# Side-chain replacements in a minibinder against Mobile mystery protein A

The starting design is a 64-residue helical minibinder modelled against Mobile mystery protein A from a Chitinophagaceae bacterium. It rests its first and third helices on a helical surface toward the target's C-terminus. All structures and effects on binding described here come from computation, not experiment.

Target sequence: MVNKKQRLILEQVSRNLATFQQGAYTPFPSEGWVRTIRKAINMSLAQLARRLQKKPPTVNDFEKREQAGTITLQSLREIAEAMDMKLVYAIVPKSGTLDEMVNEKVALKAQEIVNRTSTTMALEDQENTKARLLDAFAEKKIELKNEMPKFLWD

Starting design: SPENRREVRRLRRMAMALYREDQGERVEDFSPEERRALREAKEEFSPGNRRPILRFMSEAFARL

Modelled complex:
């Protein structure tokens, strides 16, 4: 069965993430983005604190939490807006496109299923057996990619 | 279905071409059809997507 809706969603999300994947190669600054940008535009800690209606030690703590990765998205968004900026973020595959990541999982699962179900196959000759194994693998890949079952992620 | 069988045959040709290259066979010795299958495979599959195919073939063929 072909899960056309799931396939279209995957394709569209893969395209949308491609824009962010170029930016993923920019390293996270060691002081975090908030402190780095604040210094680059020459905004003092006290000035940012006033825009947030907070005390300067509280904003210094926010900057430390960003550095540690413990700041909430809500806080980070509020701080960005206080600096007249917008928070933008994404979660991207470690390499390649999202569609390629799914294809890799499909192939790995297809291999697992075919290997498990073909261990007792009677052998006529090597070429016929190789062809049947490849056909079984290809058929399973097509099936799994068309269905996109949740168990790909087990 | 006819479309499924056509796709299976295409994938089989591509997988076999990748495997022969991986085993050290020289591309100069491939037929024109096999060279086309190899080019199609490299266009369709990233290096990461080729690895599970080659692992499957290596493991399955070793048991013959």

Residues numbered up to 64 belong to the binder, and those from 100 onward to the target. On helix 1, E7, V8 and L11 cover the target around A138 and I142, while R12 lies against L134 and forms a salt bridge with D135. Helix 3 runs from P52, beside A107 and L108, through I53, F56, M57 and F61, which meet a largely nonpolar stretch including L134 and F137. E59 hydrogen-bonds to Q111, and the terminal L64 reaches Q126, T129 and K130.

Each mutant is compared with its parent, the best design up to that point.

## R12V/N49Q/R55T

For R12V/N49Q/R55T, predicted binding to the target is lower. The mutant cannot be placed reliably, so its contacts are unknown. In the parent, N49 and R55 of helix 3 only graze the target, whereas R12 pairs with D135. Valine cannot form that salt bridge, a plausible cause of the decline, although the replacements are not tested separately. The starting design remains the parent.

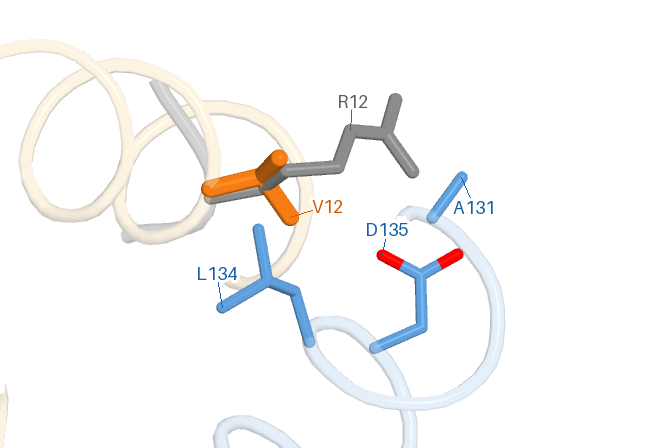
R12V near target A131, L134 and D135, with the mutant laid onto the parent's pose and the old side chain gray, the new one orange and target residues blue. Only one of the repeated predictions is pictured each time, with dashes for its possible hydrogen bonds; a bond that most other predictions lack is treated as absent in the text.

## V8I/V27A/N49D

Applied to the parent, V8I/V27A/N49D is predicted to favor binding. The larger I8 keeps valine's contacts with D135 and E139, while loop position 27 has no persistent target contact before or after. D49 hydrogen-bonds to N103, though it also brings a negative charge close to E100. Elsewhere, S46 gains a hydrogen bond to E100, A15 meets L134 and L64 meets L133, while F61 loses L134. The new hydrogen bonds may help, but no single replacement can be credited. This mutant becomes the parent.

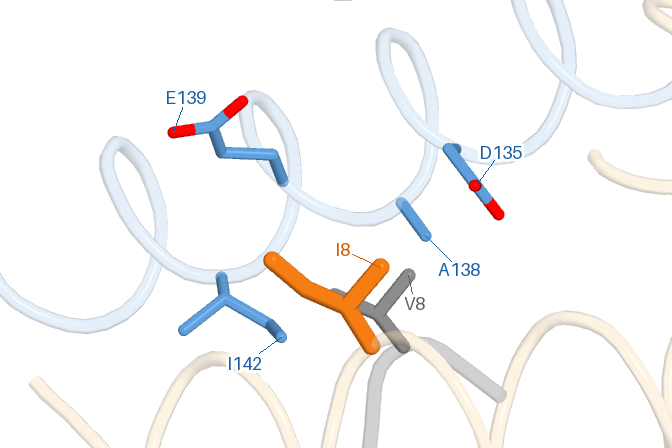
V8I with target D135, A138, E139 and I142.

## I8L/S46G

The modelled interaction between the target and the I8L/S46G mutant suffers greatly. No dependable binding geometry emerges. Leucine branches farther from the backbone than isoleucine and may fit differently against D135 and E139. Glycine removes the hydroxyl of S46, the residue hydrogen-bonded to E100, and makes its loop more flexible. Either could be responsible, and neither is kept.

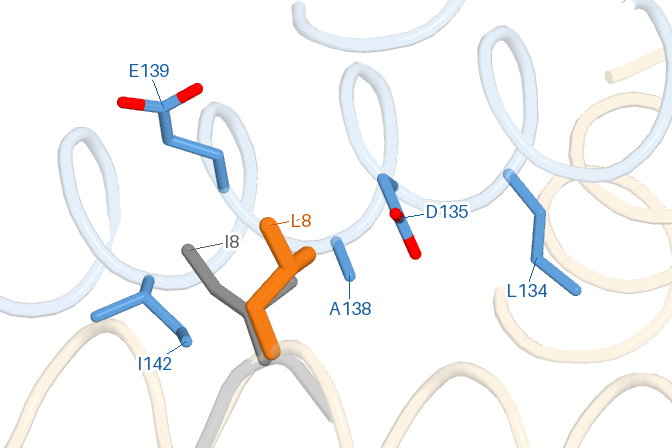
I8L near target D135, A138, E139 and I142, with the mutant laid onto the parent's pose.

## L11R/A60F

With L11R/A60F, computed binding is much lower. The mutant's position on the target is uncertain. L11 covers the nonpolar A138 and I142, where arginine would introduce a charge with no obvious partner. A60 only brushes L133 and may have too little room for a phenyl ring. The two effects cannot be separated, and the parent stands.

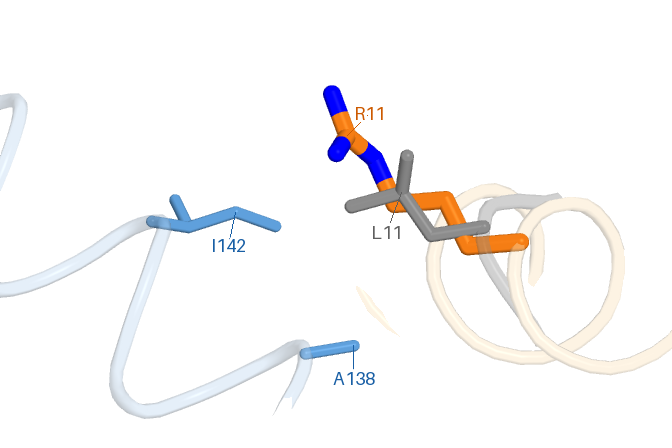
L11R with target A138 and I142.

## D49E

D49E is predicted to favor binding. Aspartate at this helix 3 position hydrogen-bonds to N103 but sits near the like-charged E100. Glutamate, longer by one methylene, rests against N103 and forms a salt bridge with K141. The extra reach probably lets the same charge trade a repulsion for an attraction.

Nearby, S46 stays against E100 without its hydrogen bond, P52 shifts from E104 to L108, and I53 engages F137. L64 loses L133. E49 is carried forward.

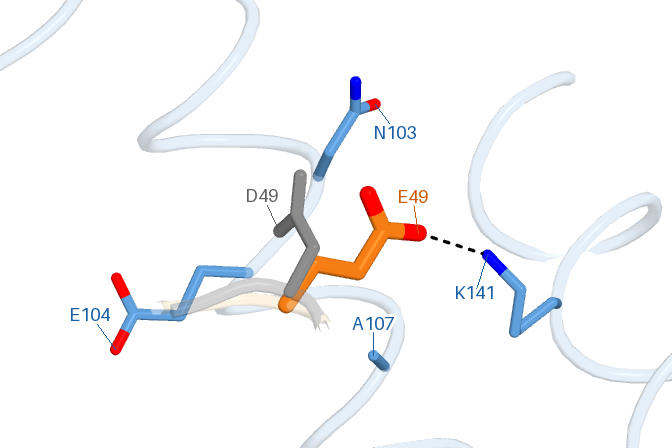
D49E with target N103, E104, A107 and K141, with the old binder laid onto the new pose.

## F61M

The predicted interaction suffers heavily with F61M. In the current parent, F61 near the end of helix 3 lies against both K130 and L134, but methionine retains only K130. A flexible, narrower chain seems a poor substitute for the flat ring, even though both are hydrophobic. F61 is retained.

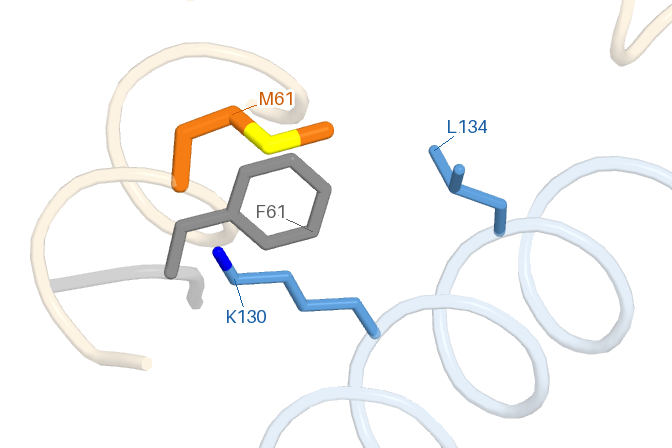
F61M with target K130 and L134.

## F45Y/F61Y

For F45Y/F61Y, expected binding is far lower. Each replacement adds a hydroxyl to a ring. Loop residue F45 only skims K141, whereas Y45 hydrogen-bonds to it, and Y61 preserves the contacts with K130 and L134. A60 takes over from F56 against N115, and L64 gains L133. These contacts do not explain so large a decline. The parent is unchanged.

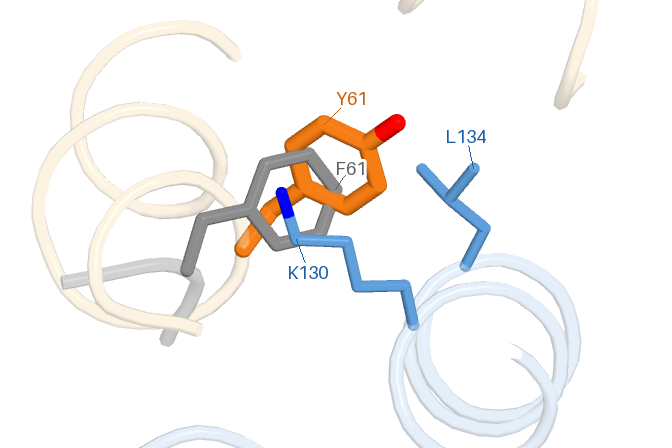
F61Y with target K130 and L134.

## E7Q

Applied to the parent, E7Q is essentially binding-neutral in the prediction. Glutamate and glutamine both lie against I142 from helix 1. They are similar in size and shape, which suggests that this contact does not depend on charge. With no clear gain, E7 stays.

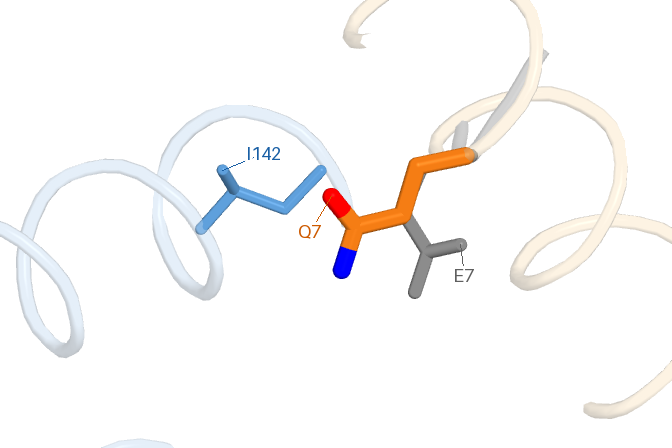
E7Q with target I142.

## S46K

The modelled interaction with the S46K mutant suffers severely. S46 sits against E100, so lysine might seem a natural charge partner, yet the mutant has no reliable placement. Glycine here was also part of a mutant that fared very poorly. The loop may need serine's small polar side chain, perhaps to hold its shape just before helix 3. S46 is kept.

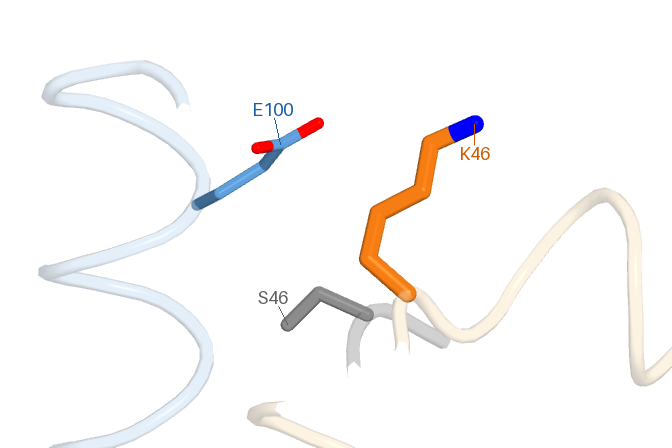
S46K with target E100.

## E59A

For E59A, predicted binding is lower. From helix 3, E59 hydrogen-bonds to the target amides Q111 and N115, while alanine merely grazes N115. The loss of these polar contacts is the likely cost, and the replacement is dropped.

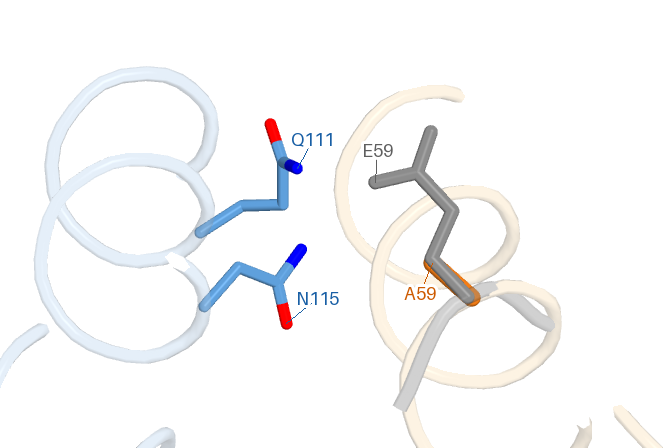
E59A with target Q111 and N115.

## M57F/A60L/F61L

M57F/A60L/F61L is predicted to disfavor binding strongly. The resulting complex is too uncertain to read contacts from. In the parent, M57 and F61 share L134, and A60 lightly touches N115 and L133. All three positions remain nonpolar, so the trouble is probably one of shape, whether from added bulk at 57 and 60 or the missing ring at 61. None of the replacements is adopted.

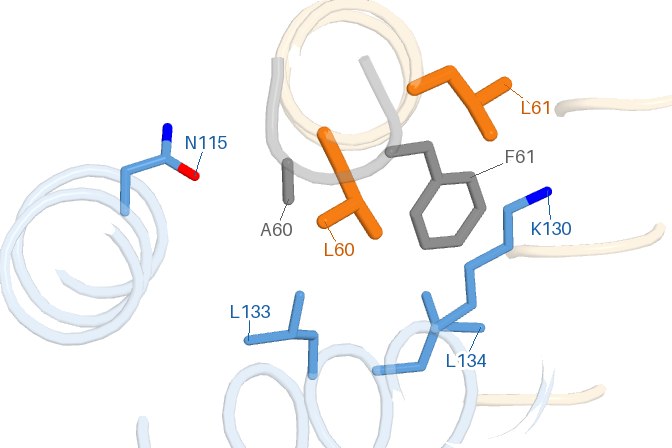
F61L and A60L with target N115, K130, L133 and L134.

## R63L

The computed interaction between the target and the R63L mutant suffers. R63, at the end of helix 3, makes only glancing contact with N115, S118 and T120. Leucine retains just the touch on S118, while the backbone of L64 gains a hydrogen bond to Q126. A long polar side chain may suit this polar edge better, though such light contacts are thin evidence. R63 remains.

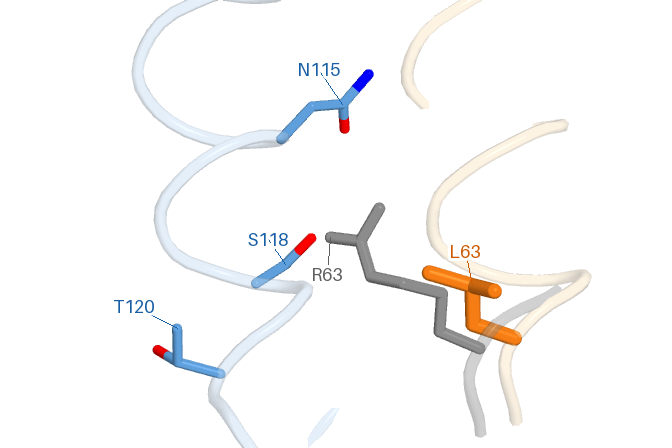
R63L with target N115, S118 and T120.

## A15F/P52V

For A15F/P52V, modelled binding is higher. A15 on helix 1 scarcely reaches L134, whereas F15 extends to F137, A138 and K141. V52 keeps proline's contacts with A107 and L108 and restores a backbone NH in helix 3. Meanwhile, R55 loses Q111, and F56 loses L133 and L134.

The added aromatic packing is an attractive explanation, but valine may also contribute, and neither is tested alone. Both enter the new parent.

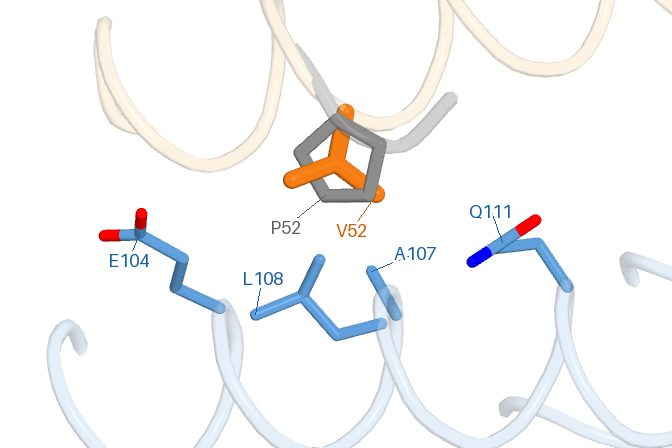
P52V with target E104, A107, L108 and Q111.

## R12L/E49K

Applied to the parent, R12L/E49K sharply disfavors predicted binding. The mutant finds no well-defined position on the target. Leucine cannot pair with D135 as R12 does, and lysine at 49 would put a positive charge where glutamate pairs with K141. Losing these salt bridges probably matters, although their shares are unknown. The parent is retained.

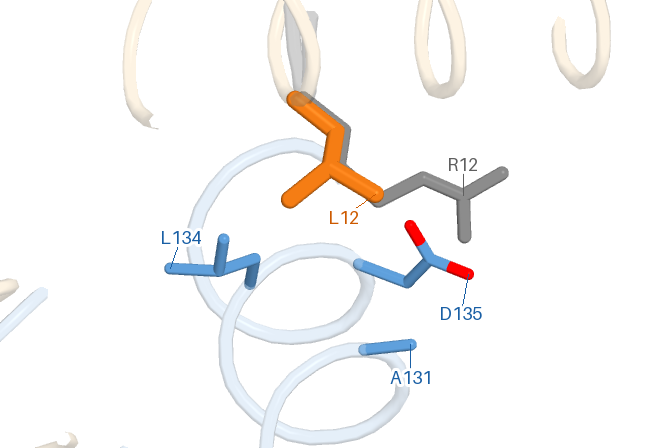
R12L near target A131, L134 and D135, with the mutant laid onto the parent's pose.

## M57R/F61H

The interaction is expected to suffer with M57R/F61H. Both original residues touch L134, and neither new one does: R57 has no lasting target contact, and H61 lies against K130 and hydrogen-bonds to it. Y19 and F56 pick up L134, with F56 also gaining L133 and losing N115. This rearrangement may partly offset the lost nonpolar contact, since the decline is milder than with F61M alone. Neither replacement is kept.

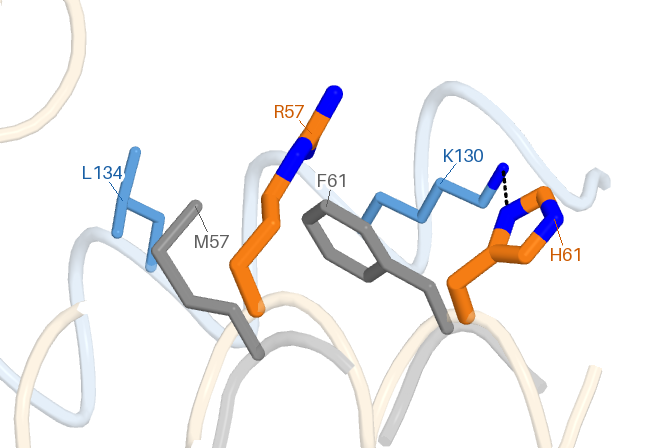
F61H and M57R with target K130 and L134.

## V52Y/F56S/R63Q

For V52Y/F56S/R63Q, computed binding is far lower. Y52 adds E104 to valine's contacts with A107 and L108. F56 spans Q111, V114, N115 and F137, but the much smaller serine gives up V114 and N115. R63 hydrogen-bonds to N115 in this parent, whereas Q63 makes no sustained contact. Removing the central ring is a likely contributor, though it is not isolated. The parent stands.

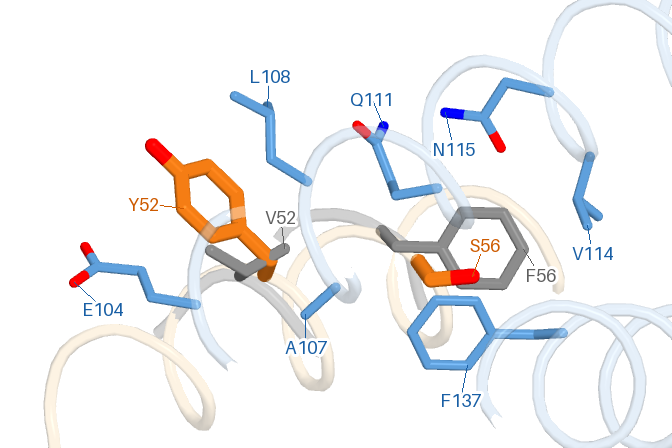
F56S and V52Y with target E104, A107, L108, Q111, V114, N115 and F137.

## R12F

R12F is predicted to disfavor binding markedly. Phenylalanine keeps the contact with L134 and adds A131, but loses D135 and the salt bridge. This lone replacement agrees with the declines of the mutants containing valine or leucine here, and suggests that nonpolar contact cannot make up for the charge pair. R12 is retained.

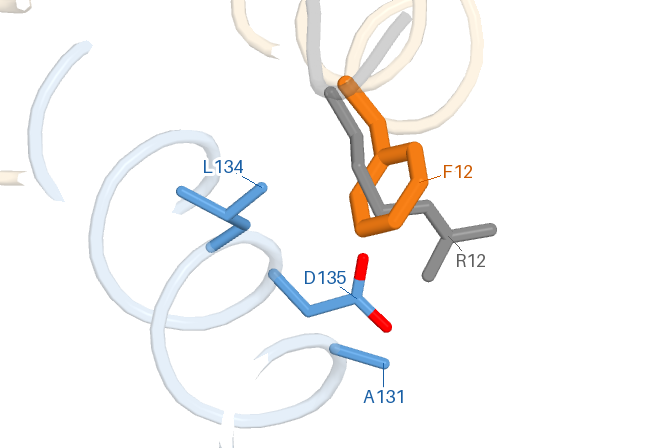
R12F with target A131, L134 and D135.

## The final design

The best design is the A15F/P52V mutant, which differs from the start by V8I/A15F/V27A/N49E/P52V. Its predicted binding is far better than that of the starting design, and its interface is modelled with confidence.

Final sequence: SPENRREIRRLRRMFMALYREDQGERAEDFSPEERRALREAKEEFSPGERRVILRFMSEAFARL

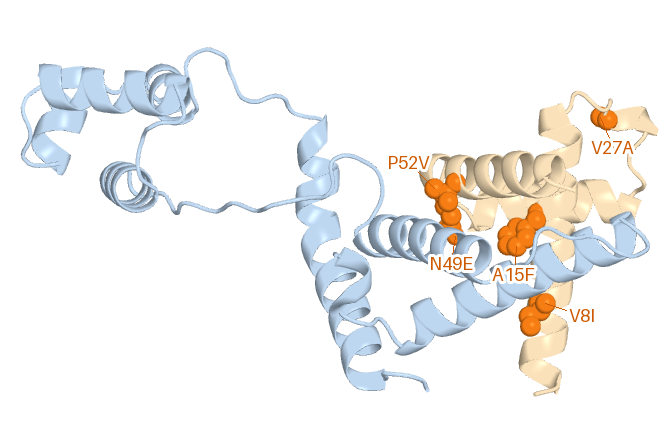
The whole final complex, with the target pale blue, the binder pale orange and side chains that differ from the start as orange spheres.

## What the target wants from a binder

The predictions favor a nonpolar center fitted to the target's L134, F137, A138 and I142. Helix 1 supplies I8, L11, F15 and M16, and helix 3 supplies I53, F56, M57 and F61, with V52 against A107 and L108. Support for phenylalanine is most direct at 61. At 15 and 56 it comes from combined replacements.

Around this center, the predictions favor arginine at 12 for target D135 and, at 49, a glutamate long enough to reach target K141. They also favor serine at 46 beside E100, glutamate at 59 near Q111 and N115, and arginine at 63 near N115. Position 7 tolerates either glutamate or glutamine.

The changes to avoid, on these predictions, are nonpolar residues at 12 or 63, lysine at 46, alanine at 59 and methionine at 61. Mutants that put a positive charge at 11, 49 or 57, enlarge 60 or shrink 56 also fare poorly, although each carries other replacements as well.